A methionine on one of the helices of the phosphocarrier protein HPr, our target, offers a long, flexible, nonpolar side chain for a binder to grip. The binder here is a nanobody, numbered sequentially along its chain.

Target sequence: MLERELTVSNRLGLHARATAKLVQTLAPFRCNVTMAAKGREINAKSIMGVMLLAAGQGTPVTVRINGEDEAAAMEAVVGLFERRFDEDS

Starting nanobody: QVQLVESGGGLVQPGGSLRLSCAASRSLASGDVTGWYRQAPGKERESVASHLDEDLAVYADSVKGRFTISRDNAKNTVYLQMNSLKPEDTAVYYCTTLDRDKLVLSWGQGTQVTVSS

The two are predicted to dock like this:
Amino acid sequence: MLERELTVSNRLGLHARATAKLVQTLAPFRCNVTMAAKGREINAKSIMGVMLLAAGQGTPVTVRINGEDEAAAMEAVVGLFERRFDEDS
Amino acid sequence: QVQLVESGGGLVQPGGSLRLSCAASRSLASGDVTGWYRQAPGKERESVASHLDEDLAVYADSVKGRFTISRDNAKNTVYLQMNSLKPEDTAVYYCTTLDRDKLVLSWGQGTQVTVSS
Repeated sequence: MLERELTVSNRLGLHARATAKLVQTLAPFRCNVTMAAKGREINAKSIMGVMLLAAGQGTPVTVRINGEDEAAAMEAVVGLFERRFDEDS
Repeated sequence: QVQLVESGGGLVQPGGSLRLSCAASRSLASGDVTGWYRQAPGKERESVASHLDEDLAVYADSVKGRFTISRDNAKNTVYLQMNSLKPEDTAVYYCTTLDRDKLVLSWGQGTQVTVSS
């Protein structure tokens, strides 16, 4: 199991488009992925779960990944956060 | 708060099609997220399709290209068009909505889809 704390840095946060990118990025991986923020913990492969997190810009998010492909999945999630979900701001 | 009623399920042969409907008891806001989940016997519930915005829908890889989610705001109804059905699509299908402002998730009672010869 891998664990990282990442910060939501795109201006709109985990809104609909960013949520879609996260879930689609994670869909091919076989590992379990959870995200925790603001007192909630959700399945990061679930659109409804991620939307319920309501994580805005500046929100610290704990990502936990467990499974055979956990290292590759964590690298993909970290990359997506570092690129601000491919949004200009 | 929102009552959701699914319909359109049934028994269909492999390769067939079904259209599921989900009627909401009140108007859905344009920013609400709607979707379909399914649960087969002995398995965990899984996301099938989500409608996040007019131009944004997300599908499970197992149904991509075969299923289409849509929403008719005038009728307060969400649809799931299921084409090229396979036995592994057999499950109870649940409609769901997320009120984006209140963060309230609502579920329907489910409708059975059985794909079998």

That methionine is HPr's Met48, and the nanobody initially surrounds it with Val33 in loop CDR1, Tyr37 in the framework, and Thr96, Leu98 and Leu105 in CDR3. CDR2 covers HPr's Ile47 and the helix bearing Ala16, Arg17, Ala20 and Gln24.

All structures are computed, and each reported shift in binding reflects how a structure prediction model scores that variant's interface, not a measurement. Each candidate changes the nanobody and is compared with the parent sequence, the best design up to that point.

Q: What happens with S50H, L52R and L56R in CDR2, plus T96S in CDR3?

A: The candidate is far inferior by the score, and no reliable pose emerges. In the parent, Ser50 and Leu52 rest against HPr's Ile47, Leu56 against its Ala16, Arg17 and Ala20, and Thr96 against its Met48. Two arginines probably suit this largely nonpolar patch poorly, especially beside the target's own positive charge.

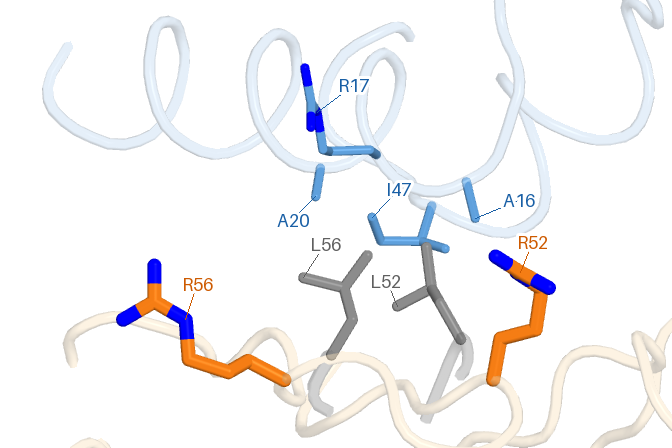
L56R and L52R are overlaid on the parent's pose near HPr's Ala16, Arg17, Ala20 and Ile47, with old side chains gray, new ones orange and target residues blue. Only one of the repeated predictions is pictured each time, with dashes for its possible hydrogen bonds; the discussion ignores those that don't recur across predictions.

Q: How do G35N, L56M, V58P and L103I, spread over all three loops, fare?

A: Predicted binding is much weaker, and the model cannot place the nanobody with confidence. The parent's Val58 touches HPr's Ala20, Gln24 and Ile47, Leu103 touches its Ala54, and Gly35 grazes its Met48. Proline might distort CDR2, but the four changes cannot be separated.

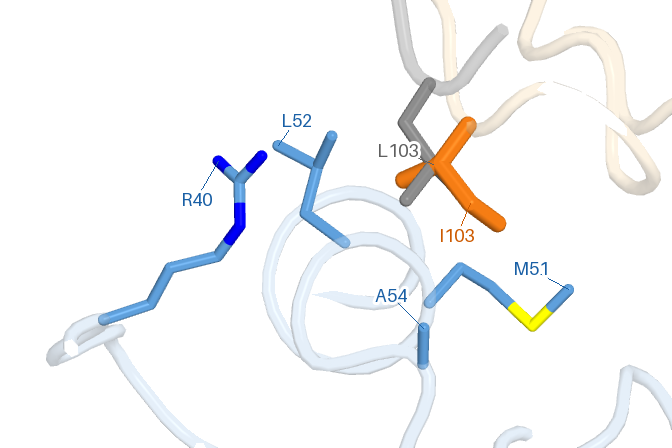
L103I is shown with HPr's Arg40, Met51, Leu52 and Ala54.

Q: What about L52Y and V58R in CDR2, with L98I in CDR3?

A: This candidate is markedly inferior by the score and has no dependable pose. Both CDR2 changes put larger, more polar groups where the parent meets HPr's Ile47. Isoleucine also branches closer to the backbone than Leu98, which may spoil its fit against the target's Met48, Met51 and Leu52.

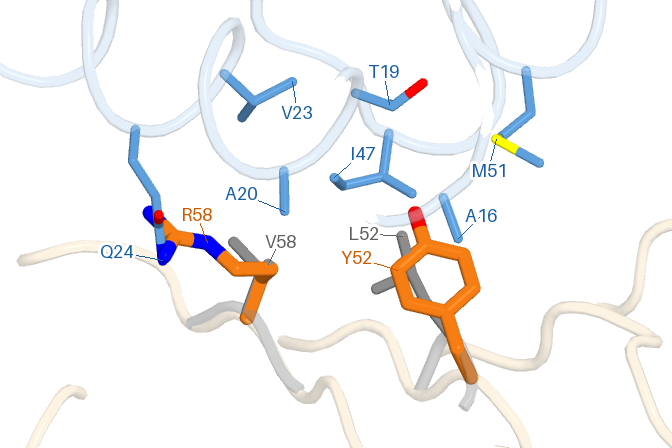
V58R and L52Y are overlaid on the parent's pose near HPr's Ala16, Ala20, Gln24 and Ile47.

Q: What follows from T34R, L56F, L98Y and L103Q?

A: The nanobody is predicted to bind far more weakly, with its placement unresolved. Three leucines that contact the target become aromatic or polar, while Thr34 in CDR1, at the fringe of HPr's Met48, becomes large and charged. Lost nonpolar fit is a plausible cause.

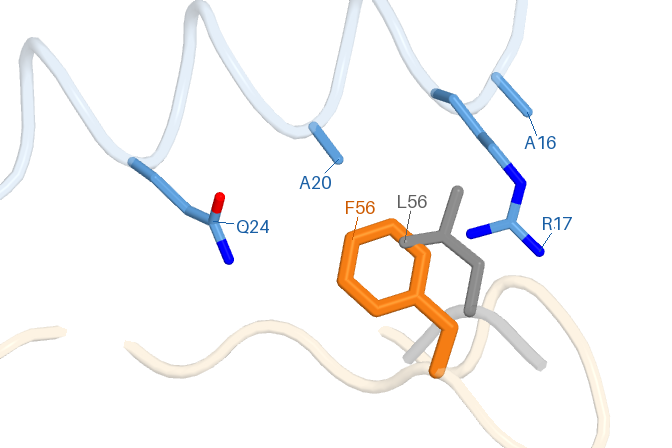
L56F appears beside HPr's Ala16, Arg17, Ala20 and Gln24.

Q: What do A57M in CDR2 and V104I in CDR3 do?

A: The pair is superior by the score, and both carry forward into a new parent sequence. Neither original residue contacts the target consistently. Afterward Met57 only brushes HPr's Gln24 and Ile104 still makes no lasting contact, so the contacts do not explain the gain.

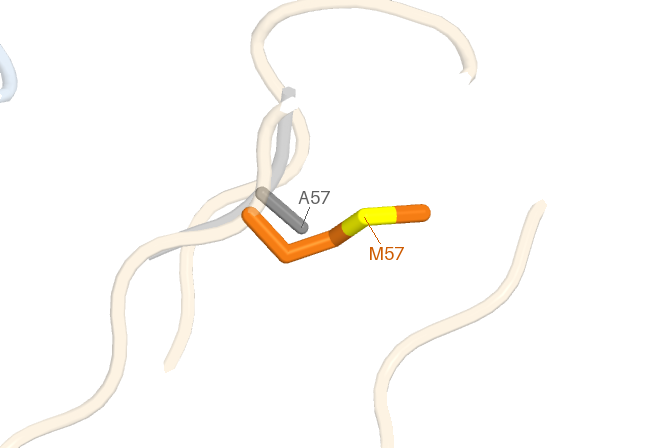
A57M is shown with no target residue near enough to draw.

Q: How does the nanobody respond to S50N, L56R and L105I?

A: It is predicted to bind much more weakly. Asn50 keeps the contact with HPr's Ile47, but Arg56 gives up the target's Ala16 and Ala20 and lies close to its Arg17, where like charges probably repel. The salt bridge from the nanobody's Asp55 to that arginine disappears, and Ile105 shifts from HPr's Met48 to its Leu52.

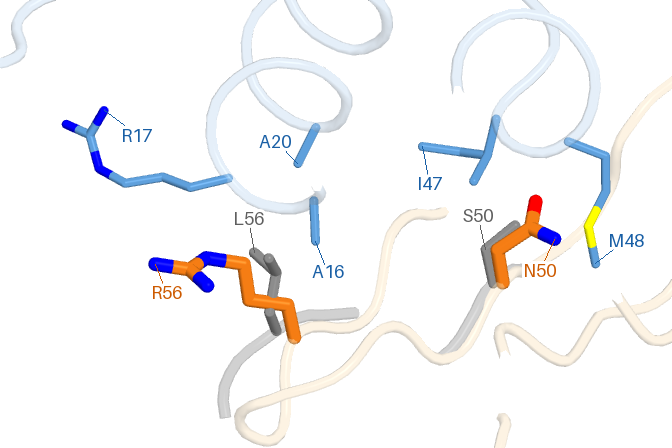
L56R and S50N are drawn with HPr's Ala16, Arg17, Ala20, Ile47 and Met48.

Q: What is the effect of V33D in CDR1 with L105F in CDR3?

A: By the score this is far inferior, and no trustworthy pose results. Both parent residues lie against HPr's Met48. Aspartate is costly to bury beside methionine, and a rigid phenyl ring may not fit where leucine does.

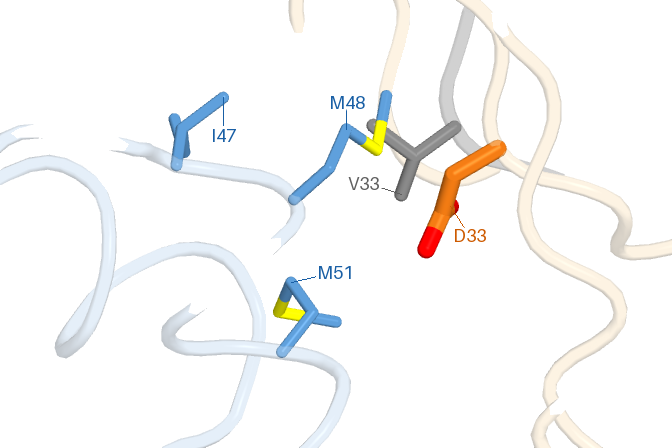
V33D is shown near HPr's Ile47, Met48 and Met51.

Q: And L52Q with L56I, both in CDR2?

A: Predicted binding weakens sharply, leaving the pose uncertain. The parent's two leucines share HPr's Ala16, with Leu52 also reaching its Ile47. Glutamine adds polarity and isoleucine alters branching, so either chemistry or shape could be responsible.

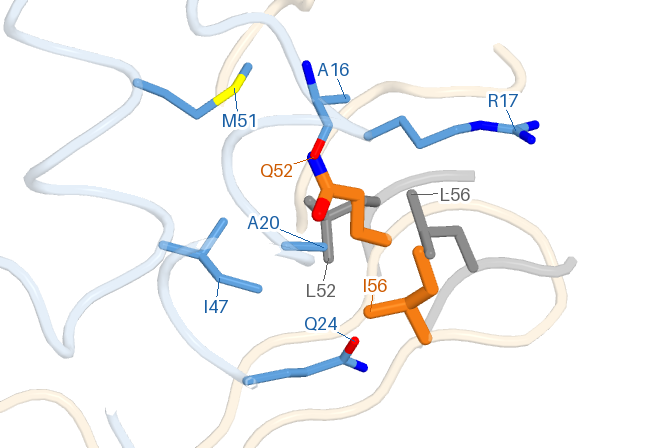
L56I and L52Q appear with HPr's Ala16, Arg17, Ala20 and Ile47.

Q: What comes of two phenylalanines, G35F and M57F?

A: The result is inferior by the score. Phe35 reaches HPr's Ile47 and Met48, which glycine hardly could, while Phe57 loses the faint touch on its Gln24. The nanobody's Trp107 gains contact with that methionine, but Val33 loses it, and Tyr37 loses its hydrogen bonds to the target's Ser46 and Met48 backbone. The ring at position 35 seems to displace existing interactions.

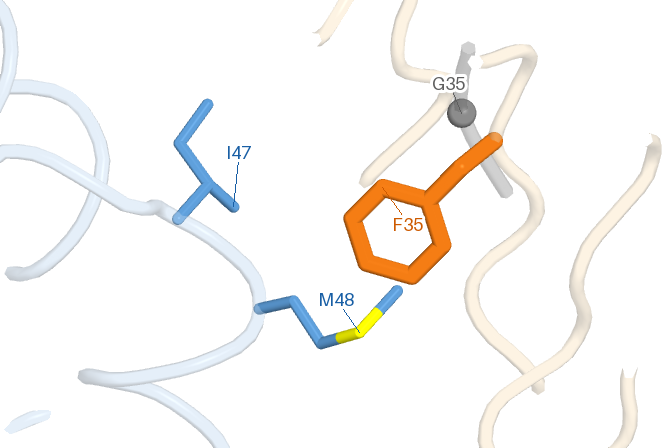
G35F is drawn beside HPr's Ile47 and Met48.

Q: Where do L52F, D55S, L56F and L105F lead?

A: The candidate is predicted to bind far more weakly and finds no convincing pose. Serine cannot reproduce Asp55's salt bridge to HPr's Arg17. The three rings replace leucines lying on the target's Ala16, Ile47 and Met48, perhaps disturbing both sides of the interface.

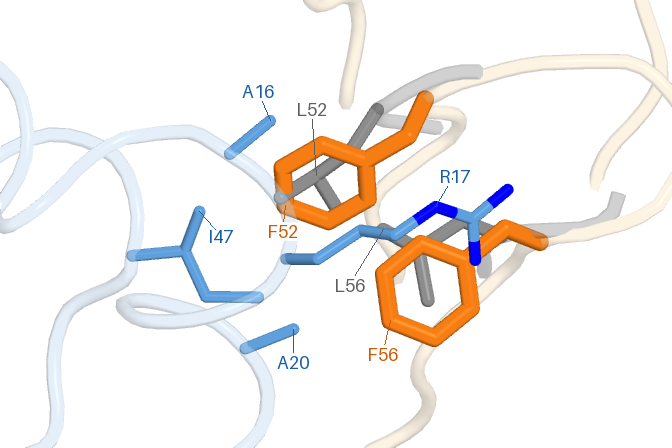
L56F and L52F are shown with HPr's Ala16, Arg17, Ala20 and Ile47.

Q: How do G31S and V33P in CDR1 fare alongside L105E?

A: Together they are inferior by the score. Position 31 stays out of contact, and Pro33 holds HPr's Met48 as valine does. Glu105, however, moves from that methionine to the target's Leu52, and the nanobody's Leu98 also lets go of the methionine. A charge on this nonpolar surface is the likeliest problem.

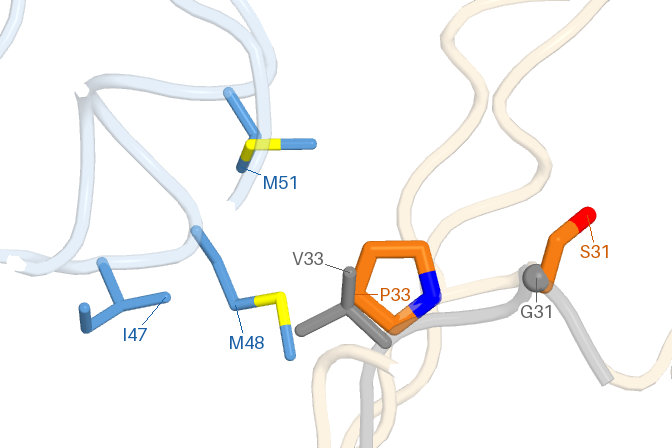
V33P and G31S appear near HPr's Ile47, Met48 and Met51.

Q: What happens with V33I, L52F, V58M and T96S?

A: Much weaker binding is predicted, without a settled pose. All four parent residues touch HPr's Ile47 or Met48. Three grow and one shrinks with little shift in polarity, which suggests that shape matters as well as nonpolar character.

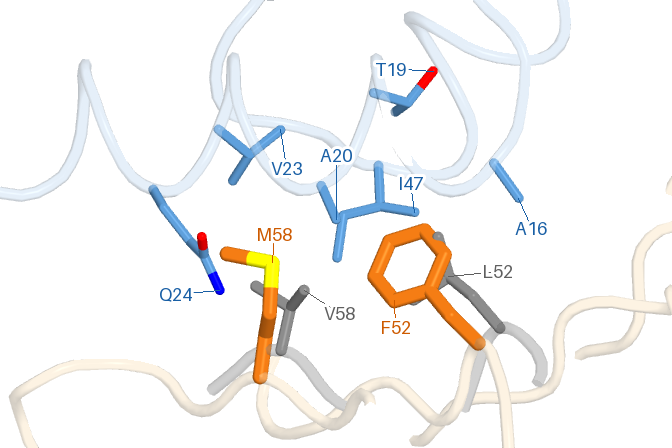
V58M and L52F are drawn with HPr's Ala16, Ala20, Val23, Gln24 and Ile47.

Q: What about L56Y in CDR2 with L105P in CDR3?

A: The score rates this pair far inferior. Tyr56 adds a hydrogen bond to HPr's Gln24 but leaves its Ala16, and Pro105 still touches its Met48. The nanobody also loses contacts from Val33 to that methionine, from Asp55 to the target's Arg17 and from Arg100 to its Met51. The new bond apparently cannot compensate.

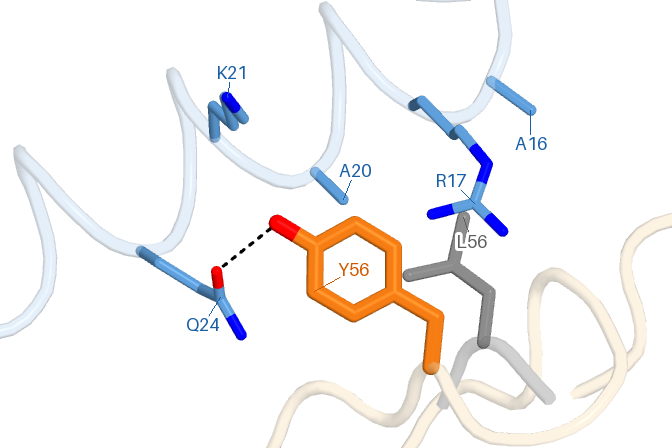
L56Y is shown beside HPr's Ala16, Arg17, Ala20 and Gln24.

Q: What results from G35S, S50L, T97A and L105Y?

A: The nanobody is predicted to bind much more weakly. Leu50 stays on HPr's Ile47, and Tyr105 covers its Met48 and Leu52 while hydrogen bonding to the methionine's backbone. Positions 35 and 97 lose their marginal contact. Although the nanobody's Asp53 gains a salt bridge to HPr's Arg17, its Tyr37 loses both hydrogen bonds and its Leu52 leaves the target's Ala16, probably a poor trade.

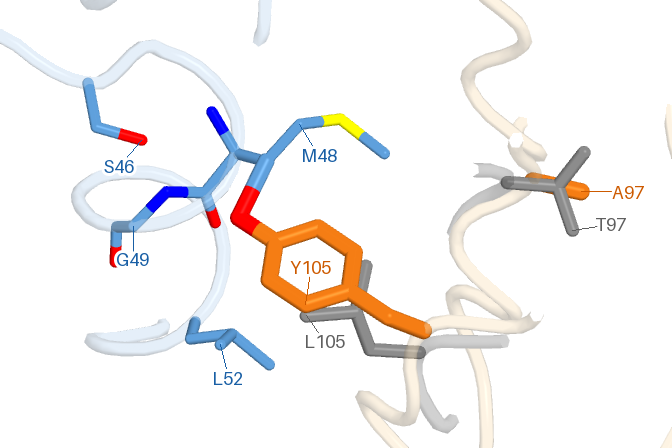
L105Y and T97A appear with HPr's Ser46, Met48, Gly49 and Leu52.

Q: How do V33P and T34V in CDR1 combine with D53E in CDR2?

A: Predicted binding is tighter, and all three join the parent sequence. Pro33 keeps hold of HPr's Met48, and Val34 stays peripheral. Where Asp53 has no lasting contact, the longer Glu53 reaches the target's Ala16 and forms a salt bridge with its Arg17. That reach may outweigh the contacts shed by the nanobody's Val58, Leu98 and Arg100, though no change is tested alone.

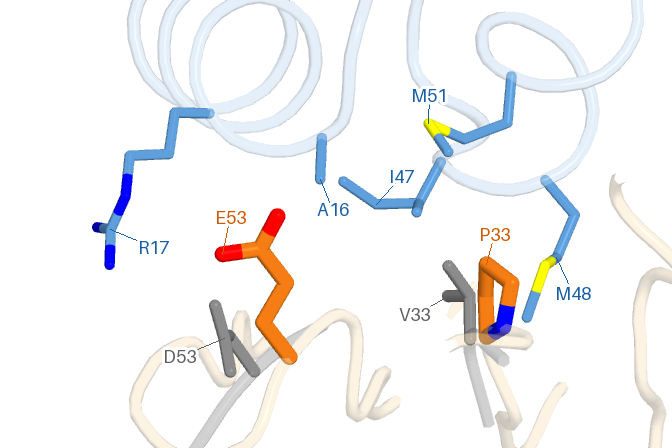
V33P and D53E are drawn with HPr's Ala16, Arg17, Ile47, Met48 and Met51.

Q: What does the reversion P33V do together with L52I and V58S?

A: This candidate is far inferior by the score. Val33 adds contact with HPr's Met51, but Ile52 loses its Ala16, and Ser58 trades its Ala20 for a hydrogen bond to the Ile47 backbone. New polar contacts form elsewhere, while the nanobody's Tyr37 loses its hydrogen bonds and Glu53 leaves the target's Ala16. The binder appears to slide off that helix.

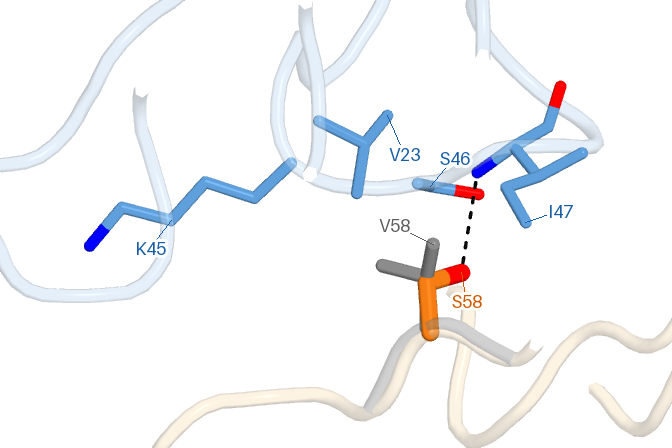
V58S is shown near HPr's Val23, Lys45, Ser46 and Ile47, with the old binder overlaid on the new pose.

Q: What is the outcome of L28I, V58W, D99N and R100M?

A: The candidate is predicted to bind more tightly, and all four changes are kept. In CDR2, Trp58 retains valine's contacts with HPr's Ala20 and Ile47, adds its Val23 and hydrogen bonds to its Gln24. In CDR3, Met100 lies against the target's Met51, where arginine has no stable contact. Ile28 and Asn99 remain off the interface.

The nanobody's Tyr37, Ser47 and Asp61 also gain hydrogen bonds, while Glu53 loses its salt bridge and Leu56 leaves HPr's Ala20. Broader nonpolar coverage plausibly drives the gain, but the credit cannot be divided.

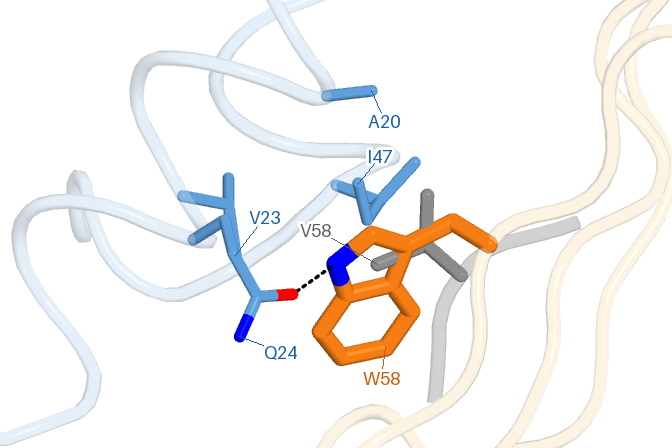
V58W appears with HPr's Ala20, Val23, Gln24 and Ile47.

This last candidate is the best overall. It has a confidently modelled interface and is predicted to bind far more tightly than the starting nanobody.

Final sequence: QVQLVESGGGLVQPGGSLRLSCAASRSIASGDPVGWYRQAPGKERESVASHLEEDLMWYADSVKGRFTISRDNAKNTVYLQMNSLKPEDTAVYYCTTLNMDKLILSWGQGTQVTVSS

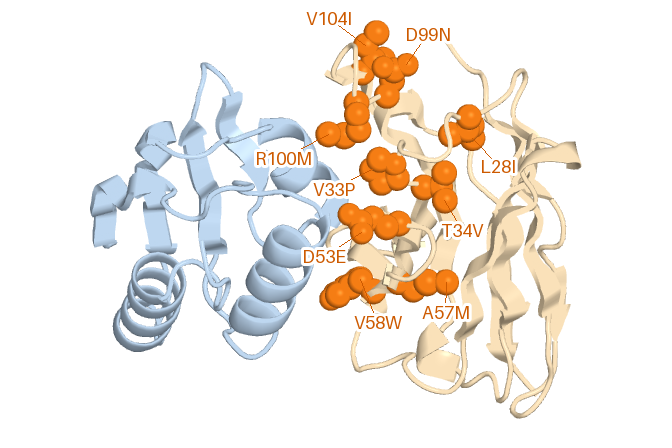
The final complex shows HPr in pale blue and the nanobody in pale orange, with side chains that differ from the start as orange spheres.

The predictions favor a nonpolar cradle for HPr's Met48, built from the nanobody's Pro33, Thr96 and Leu105, with room left at Gly35. Framework Tyr37 completes it, hydrogen bonding to the target's Ser46 and to the backbone of its Ile47 and Met48. The nanobody's Leu98, Met100 and Leu103 extend the nonpolar cover over HPr's Met51, Leu52 and Ala54.

In CDR2, they favor a small Ser50 and leucines at 52 and 56 against HPr's Ile47, Ala16 and Arg17. Position 58 accommodates tryptophan, which offers both a broad ring and a hydrogen bond donor. Glutamate suits position 53 near the target's Arg17, although its salt bridge does not persist.

The predictions disfavor charge against HPr's Met48, positive charge beside its Arg17, and new contacts made at the expense of Tyr37's hydrogen bonds. Every candidate that replaces the nanobody's Leu52, Leu56 or Leu105 scores worse, even with a similar side chain, though always alongside other changes. The favored approach is to preserve that core and add contacts around its edge.